# Designing a minibinder for glycerol-3-phosphate dehydrogenase

An arginine, flanked by two others on neighboring helical turns, offers both a positive charge and a long aliphatic stem on the surface of our target, glycerol-3-phosphate dehydrogenase (GpsA) from *Methanothermobacter thermautotrophicus*.

Target sequence: MMVTVIGAGSFGTAIAQVLSWNAEMVRLMARRSEVVENINRTRENSAYHPGVKLRDNIEATLMDGSVLEESEYVFMAVPSGNLRSIVRSMNSSLEDKKIVSCIKGIEHPGLKTMSSVIREETGSRTVFSISGPNFADELIRGMTSGITVGASTRYAREIAGLLKSPRIILDHSENVEGVEFCGILKNVYAVAMGILDGQITGENHRHSLLTLCFREMNLILNEMGYGELHDRFCGFGDFLLTSTTDKSRNRTLGLMLGKKMRLSEDSTITIESLRSIRAIRELTEGLELPVLEMVYQTMQEPENVNLYIREFQERISRPEF

Starting minibinder, 109 residues: SEKEKIVEEFRKRMREAEKLLEEAAETGDREQAEELIEEAWEIAEEARDYAEELGDPELEQRAWEMEYQIAYTHFEIAEWFGDKEQARKSWRIFYRAWRQIRELRRELR

Computed backbone of the complex, before any changes:
Amino acid sequence: MMVTVIGAGSFGTAIAQVLSWNAEMVRLMARRSEVVENINRTRENSAYHPGVKLRDNIEATLMDGSVLEESEYVFMAVPSGNLRSIVRSMNSSLEDKKIVSCIKGIEHPGLKTMSSVIREETGSRTVFSISGPNFADELIRGMTSGITVGASTRYAREIAGLLKSPRIILDHSENVEGVEFCGILKNVYAVAMGILDGQITGENHRHSLLTLCFREMNLILNEMGYGELHDRFCGFGDFLLTSTTDKSRNRTLGLMLGKKMRLSEDSTITIESLRSIRAIRELTEGLELPVLEMVYQTMQEPENVNLYIREFQERISRPEF
Amino acid sequence: SEKEKIVEEFRKRMREAEKLLEEAAETGDREQAEELIEEAWEIAEEARDYAEELGDPELEQRAWEMEYQIAYTHFEIAEWFGDKEQARKSWRIFYRAWRQIRELRRELR
Repeated sequence: MMVTVIGAGSFGTAIAQVLSWNAEMVRLMARRSEVVENINRTRENSAYHPGVKLRDNIEATLMDGSVLEESEYVFMAVPSGNLRSIVRSMNSSLEDKKIVSCIKGIEHPGLKTMSSVIREETGSRTVFSISGPNFADELIRGMTSGITVGASTRYAREIAGLLKSPRIILDHSENVEGVEFCGILKNVYAVAMGILDGQITGENHRHSLLTLCFREMNLILNEMGYGELHDRFCGFGDFLLTSTTDKSRNRTLGLMLGKKMRLSEDSTITIESLRSIRAIRELTEGLELPVLEMVYQTMQEPENVNLYIREFQERISRPEF
Repeated sequence: SEKEKIVEEFRKRMREAEKLLEEAAETGDREQAEELIEEAWEIAEEARDYAEELGDPELEQRAWEMEYQIAYTHFEIAEWFGDKEQARKSWRIFYRAWRQIRELRRELR
């Protein structure tokens, strides 16, 4: 089976390596020719994974829809903000493909999941998702990783066959968008944990706050009809990973906010976080979500983070009984 | 009436800007994308002027939402072509528009 991965960034390269153990050939599309040459000539993507040798059955190419003719499955690993334009540029080449989104983002202003964007642009009914606790540097090195496959059972088995490895642990949901929303929600709550870690010390407090964050995620998932996903790799597993490690860019953003450190206004992570937080708040209007509200207020007025944490603490300290 | 004509001009500008953004997102030509974005900005500014003339907070919010979308589209284009300086500029404009939308939504509630 021939597989294409669109997007040769950190995760796209990592997932291409995983797929290379089961696919006959993996084509990895990159936007820059120096990345293509680096991969094809030296078996490395040095910009993203220095010192990691890629398997010989990975062939890098530039972005070109004609390359897709031989591929049955296409994995999308581009930034969420670029997805619609990339799919449009390949339009008819994607219509008959089985498309798996690896992207953890939402499109504005329509508040659309990545799978929805792909379906709109291509008309395809075979659009799926994967998500889980998968730092790309660990995944590409063959460390144990859990992945949730969002697909109907037939296609989930095919995708599982492509991802098969002694080191890959899989679970499954037929709710493609639910798997995607888990990935979006965990990033918001990773920022929340960073903010709180920046001002609150002690392991009792940290783990109590992790519990409150996870409860809010579950309330949101339940409200949207995705409640069954809470204990999947894409749910609890990915939330725990991104909320508790220094490798999480979203937790690091939150930590800077909580410590009142200056943010780079041109940071891509800051823009993506603002998008996600606004989108989730709009989708959850009517729910009482004190953690989300604290994050939202802090992102709007970072200079007032002390006030918003204090208001949050007062709100959660009131007995509900 | 004269107010109805101004609202009609506002809506016309909004539709024109939306079409320009779609074209900018679809072209593979960096220079053409930049020209389309610049034209969209000119039209969006005209639309905002109409909304301000009317003093209609809902139309003002819609005008800021258009500027938000133009800035975000330009940021995506800049990121796609590796133009870090333009990406930074577009992000600042995006953030400003986002703040204005938030303030107007509070006033409308």

All structures and binding outcomes here are computer predictions, not measurements. Each mutant is made from the running best, initially the starting design. Residues belong to the binder unless marked as the target's.

## Mutant 1

With Gln61Arg, Phe94Leu and Arg105Glu included, the binder is predicted to track the poorly binding start closely. Neither docks in a reliable orientation, so these substitutions in helices 3 and 4 are dropped.

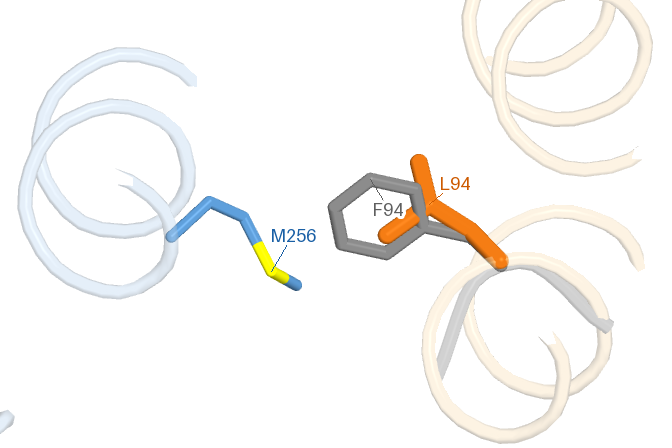
Phe94Leu near target Met256, with the old binder overlaid on the new pose, the old side chain gray, the new orange and target residues blue. Throughout, dashed lines are the polar contacts of just the one model drawn; some don't hold up in repeat predictions, and the text doesn't count them.

## Mutant 2

Here Glu79Lys, Trp80Glu and Leu108Tyr leave predicted binding just as poor. Rearranging charge on helix 3 and adding a ring to helix 4 yields no credible complex, and the start is retained.

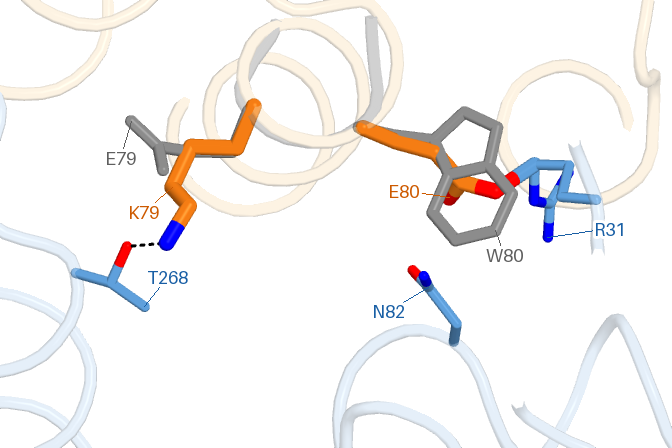
Trp80Glu and Glu79Lys, overlaid near target Arg31, Asn82 and Thr268.

## Mutant 3

The modelled interaction of the Gln61Arg, Glu65Trp and Arg105Glu variant stays as weak as the running best's. Even with a large aromatic added to helix 3, placement remains uncertain, and nothing is kept.

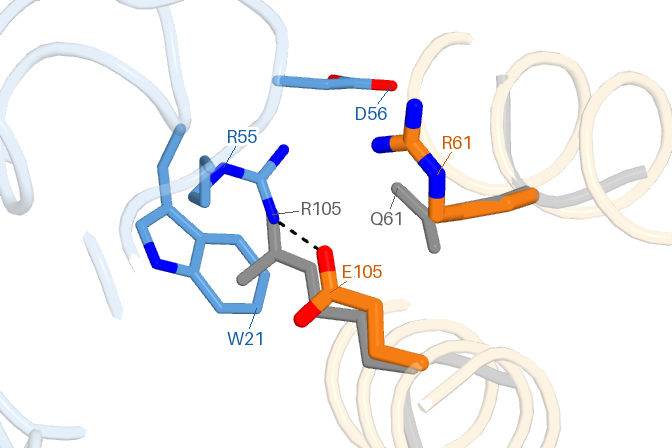
Arg105Glu and Gln61Arg, overlaid near target Trp21, Arg55 and Asp56.

## Mutant 4

With Gln61Arg, Gln69Arg and Arg105Glu, the binder is expected to fare as poorly as the start, which remains the running best. Helix 3 becomes more positive, but no dependable interface appears.

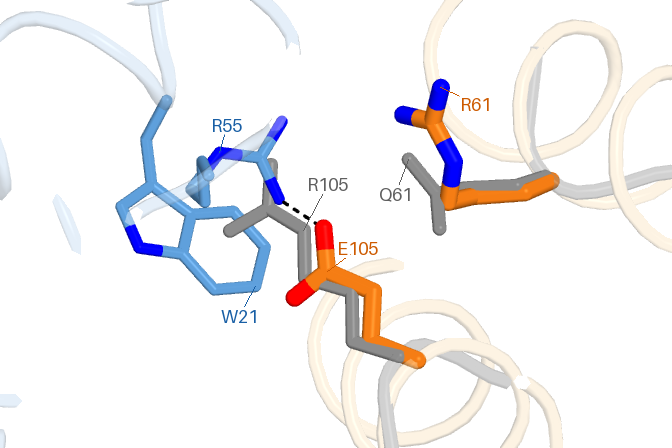
Arg105Glu and Gln61Arg, overlaid near target Trp21 and Arg55.

## Mutant 5

Here Glu58Lys, Tyr68Glu and Gln69Glu raise predicted binding greatly, and all carry forward. Helix 3 now docks, with salt bridges from Glu68 to target Arg278 and from Glu69 to target Arg275. Lys58 makes no lasting contact, so the likely cause is the pair of acids meeting arginines one turn apart.

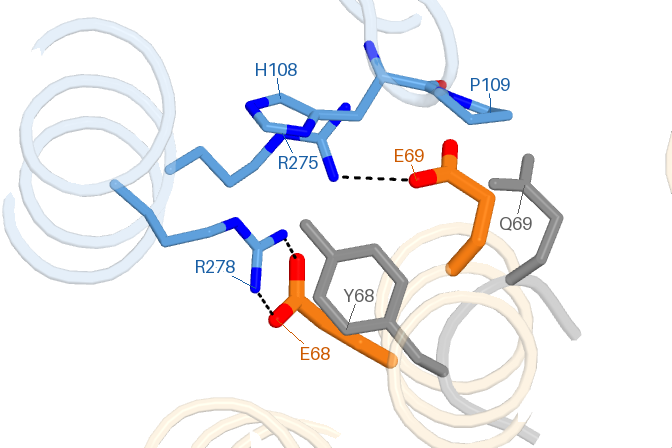
Gln69Glu and Tyr68Glu with target His108, Pro109, Arg275 and Arg278.

## Mutant 6

The interaction made by the Glu18Arg, Gln61Arg and Arg105Glu variant gains predicted strength, making it the running best. On helix 4, Arg105 pairs with target Glu282 but lies close to the positive target Arg281; Glu105 bridges to that arginine instead. Arg61 takes over target Glu282, while Arg18 on helix 1 grazes target Pro109.

The same substitutions at 61 and 105 do not rescue mutants 1, 3 or 4, suggesting that they help only once the binder is anchored.

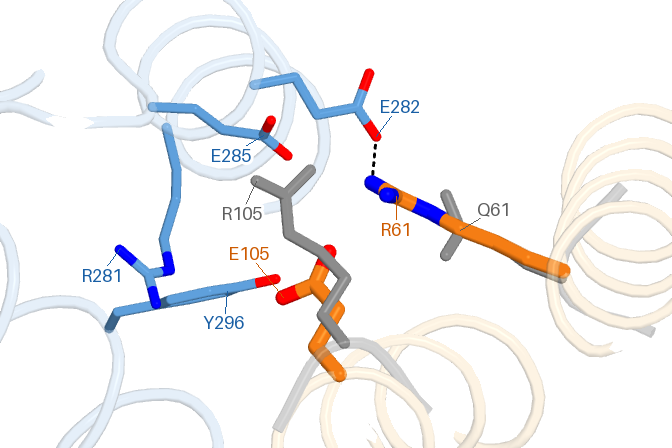
Arg105Glu and Gln61Arg with target Arg281, Glu282, Glu285 and Tyr296.

## Mutant 7

With Glu68Tyr and Leu108Ala, the binder is predicted to fall far below the running best and loses its defined placement. Leu108 has no stable contact to give up, so suspicion falls on removing the Glu68 bridge to target Arg278.

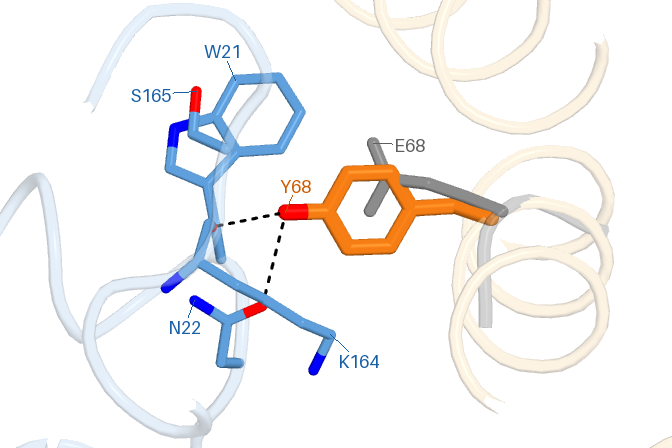
Glu68Tyr, overlaid near target Trp21, Asn22, Lys164 and Ser165.

## Mutant 8

Here Phe75Tyr, Trp91Val, Trp98Val and Arg109Trp lower predicted binding sharply, leaving no reliable complex. In the running best, Trp91 lies against target Leu263 and Ile271, and Trp98 against target Leu274, Tyr296 and Met299. Valine is probably too small to cover these surfaces from helix 4, although the other two substitutions may contribute.

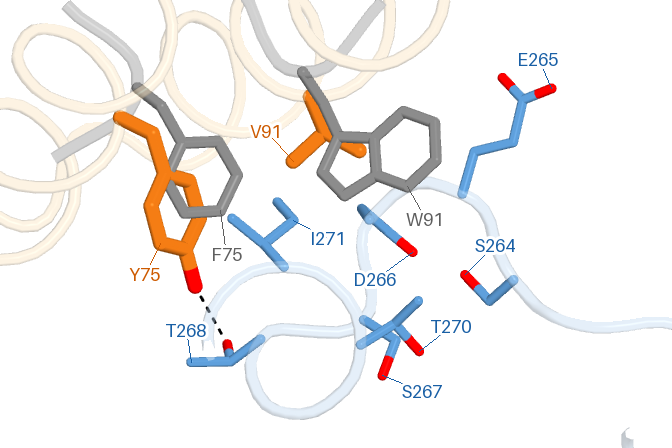
Trp91Val and Phe75Tyr with target Glu265, Asp266, Thr268 and Ile271.

## Mutant 9

The interaction made by the Glu68Tyr and Glu105Arg variant loses much of its predicted strength, and docking becomes uncertain. These reversions remove the acids paired with target Arg278 and Arg281, consistent with a need for negative charge opposite this helix.

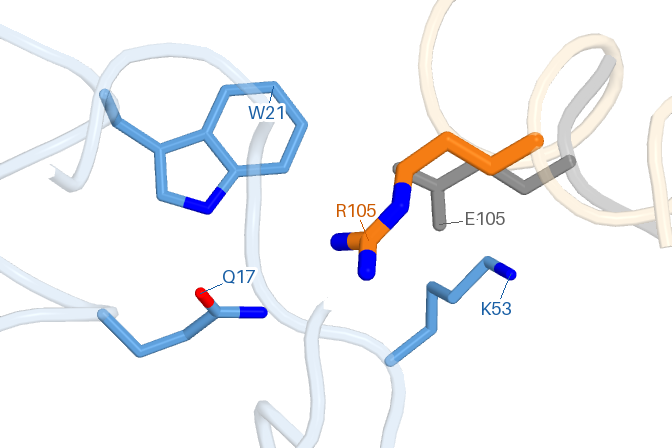
Glu105Arg, overlaid near target Gln17, Trp21 and Lys53.

## Mutant 10

With Glu68Ser, Glu76Ser, Arg92Asn and Phe94Met, the binder is expected to underperform the running best badly. It shifts position, losing the bridges from Glu68 to target Arg278 and Arg92 to target Glu265. Whereas Phe94 rests on target Ile271 and Leu274, Met94 meets target Met256 and Met261, apparently a poor exchange.

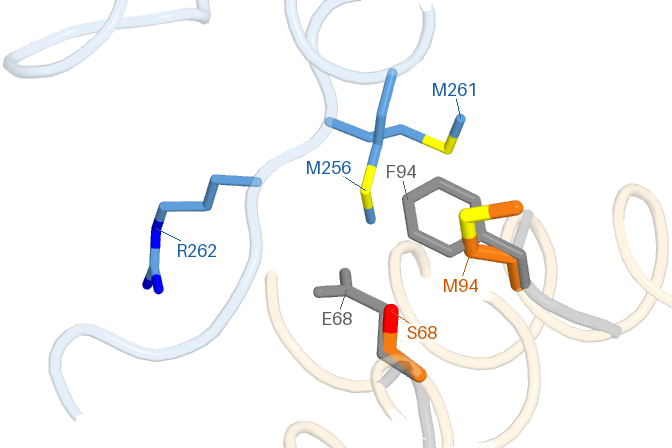
Phe94Met and Glu68Ser, overlaid near target Met256, Met261 and Arg262.

## Mutant 11

Here Glu68His and Leu108Tyr lower predicted binding steeply, with no trustworthy orientation. Histidine, like tyrosine and serine, offers target Arg278 no negative charge. Every replacement of Glu68 accompanies a large loss, though none is tested alone. Mutant 6 remains the running best.

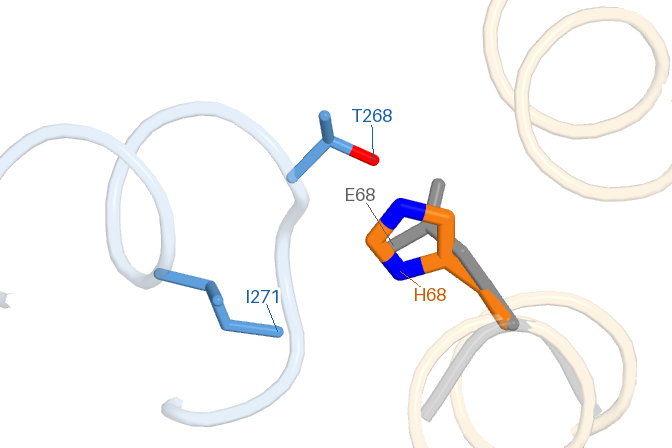
Glu68His, overlaid near target Thr268 and Ile271.

## Mutant 12

The interaction made by the Glu65Tyr, Glu79Lys, Glu85Arg, Glu103Lys and Leu108Tyr variant gains predicted strength, and all five are kept. On helix 3, Glu65 sits near the like-charged target Glu282; Tyr65 hydrogen-bonds to that acid and leans on target Arg278. Lys79 adds a hydrogen bond to the backbone of target Asp266.

These gains plausibly outweigh losing the Glu103 hydrogen bond to target Gln300. Positions 85 and 108 make no persistent contact.

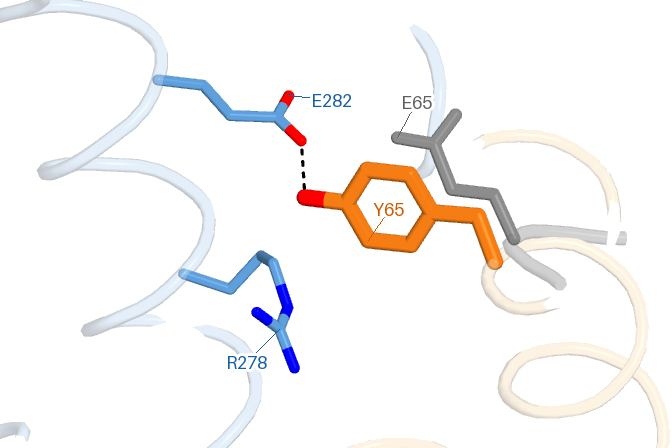
Glu65Tyr with target Arg278 and Glu282.

## Mutant 13

With Tyr65Glu and Glu69Tyr, the binder is predicted to trail far behind the running best and no longer docks convincingly. One substitution restores an acid opposite target Glu282, and the other removes the bridge to target Arg275. Either could be responsible.

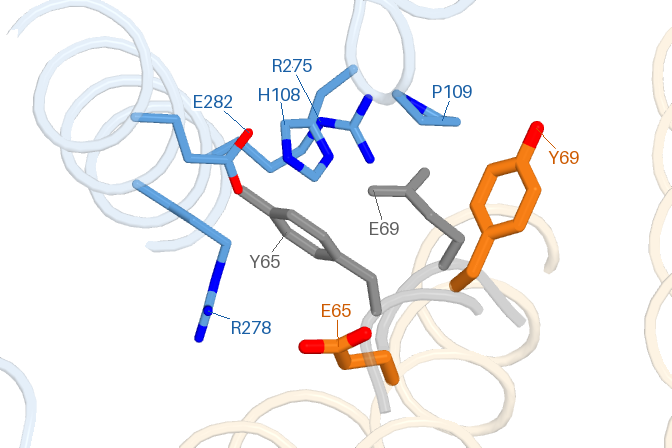
Glu69Tyr and Tyr65Glu with target His108, Arg275, Arg278 and Glu282.

## Mutant 14

Here Tyr65Trp and Trp80Glu raise predicted binding slightly, and both carry forward. The larger ring at 65 extends to target Pro109, Leu111 and Ala279 but gives up the hydrogen bond to target Glu282. Tyr72 also loses its hydrogen bond to target Glu272, perhaps limiting the gain. Trp80 only brushes target Arg31, and Glu80 has no settled partner in this model.

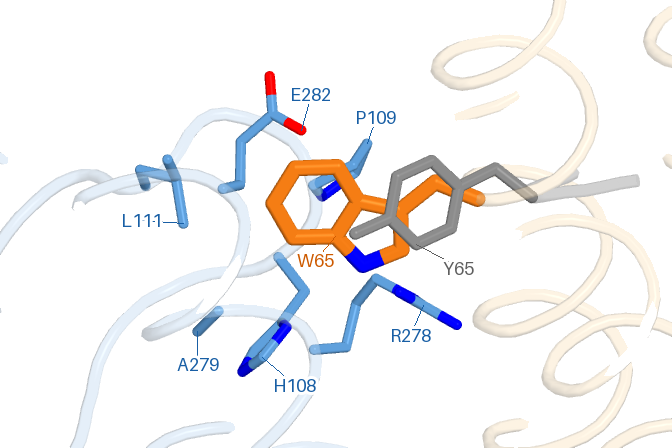
Tyr65Trp with target Pro109, Leu111, Arg278, Ala279 and Glu282.

## Mutant 15

The interaction made by the Glu26Leu variant gains predicted strength, giving a new running best. Both side chains rest against target Ser85 from helix 1, so that contact alone does not explain the gain. Leucine may be easier to bury than a carboxylate. Elsewhere, Trp65 gains a hydrogen bond to target His108, and Arg62 meets target Pro109.

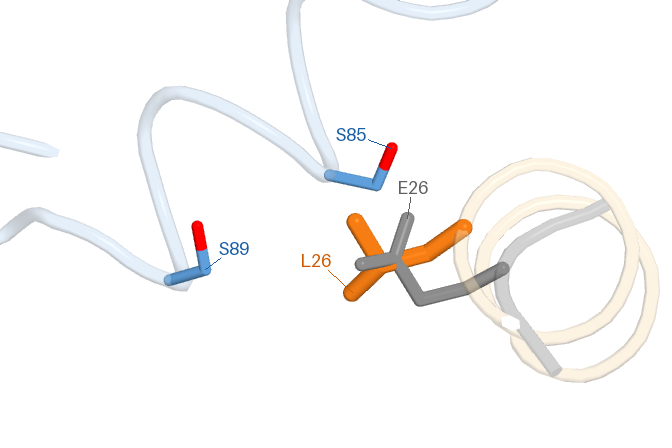
Glu26Leu with target Ser85 and Ser89.

## Mutant 16

With Met66Gly, Phe75His and Glu80Asp, the binder is expected to underperform the running best. Each trims helix 3. Glycine loses the contact with target Pro109 and may loosen the helix. His75 keeps target Ile271 but not target Asp266 or Thr268. Glu80 bridges to target Arg31 in the running best, a distance aspartate may be too short to span.

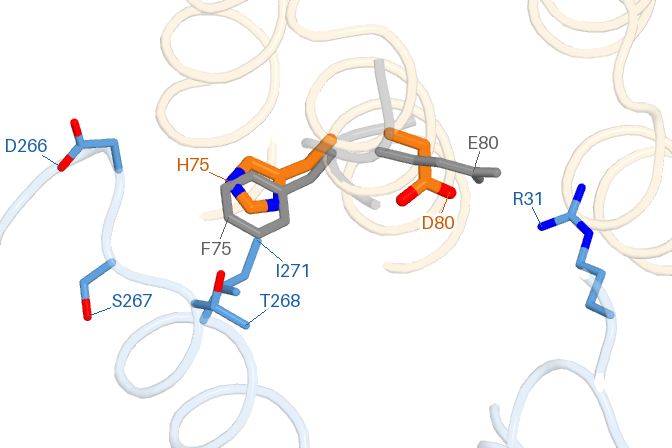
Phe75His and Glu80Asp with target Arg31, Asp266, Thr268 and Ile271.

## Mutant 17

Here Glu69Leu, Phe94Met and Trp98Phe lower predicted binding severely, leaving the placement unresolved. Leucine cannot form the salt bridge to target Arg275, and phenylalanine lacks the ring NH with which Trp98 can bond to the backbone of target Leu274. Met94 also removes a ring from the hydrophobic patch. Their effects cannot be separated.

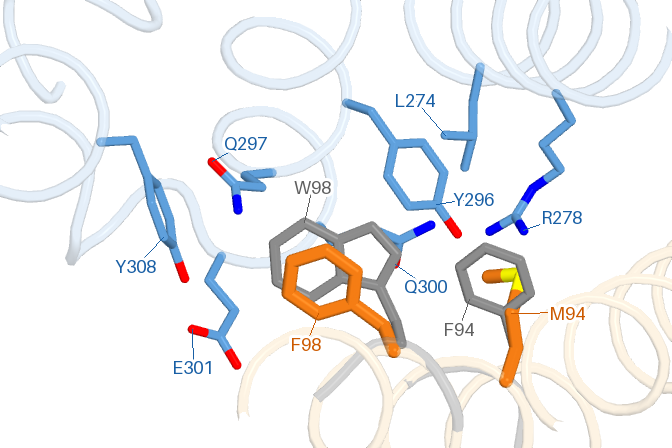
Trp98Phe and Phe94Met, overlaid near target Leu274, Arg278, Tyr296 and Gln300.

## Mutant 18

The interaction made by the Leu26Lys, Thr27Lys and Glu80Gln variant loses predicted strength against the running best. Lys26 trades packing against target Ser85 for probable repulsion from target Arg88, and neutral Gln80 loses the bridge to target Arg31. Position 27 has no regular contact before or after.

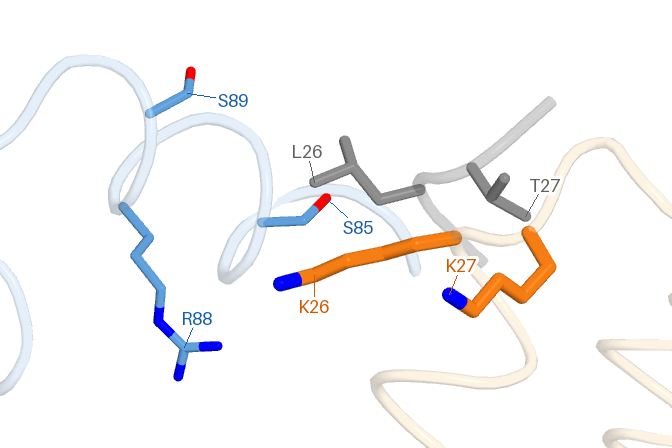
Leu26Lys and Thr27Lys with target Ser85, Arg88 and Ser89.

## What the target wants

The best design overall is mutant 15, with a confidently modelled interface and far stronger predicted binding than the start. It accumulates the substitutions of mutants 5, 6, 12, 14 and 15.

Final sequence: SEKEKIVEEFRKRMREARKLLEEAALTGDREQAEELIEEAWEIAEEARDYAEELGDPKLERRAWWMEEEIAYTHFEIAKEFGDKRQARKSWRIFYRAWRQIRKLEREYR

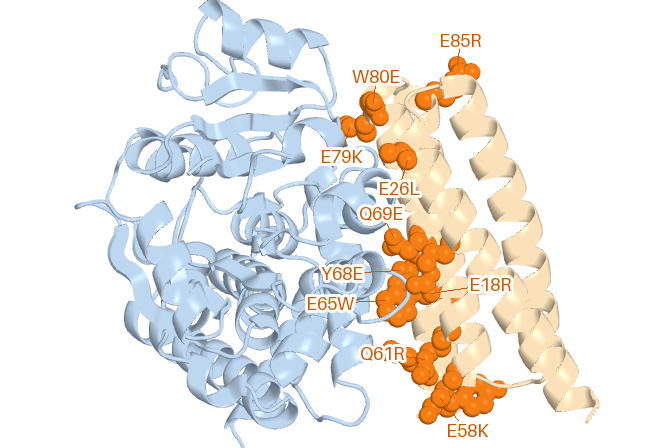
The final complex, with the target pale blue, the binder pale orange and side chains that differ from the start as orange spheres.

The predictions favor matched charges, above all glutamates at binder positions 68 and 69 facing target Arg278 and Arg275. Supporting bridges join Glu105 to target Arg281, Arg61 to target Glu282 and Glu285, Arg92 to target Glu265, and Glu80 to target Arg31.

They also favor large aromatics: Trp65 between target Pro109 and Arg278, and Phe75, Trp91, Phe94 and Trp98 over the surface around target Ile271 and Leu274. At position 26, beside target Ser85, leucine fares better than the charged residues tried.

Although most of the evidence comes from combined substitutions, the predictions argue against removing the central acids, shrinking the aromatics, or placing an acid at 65 or a lysine at 26, where each meets a like charge on the target.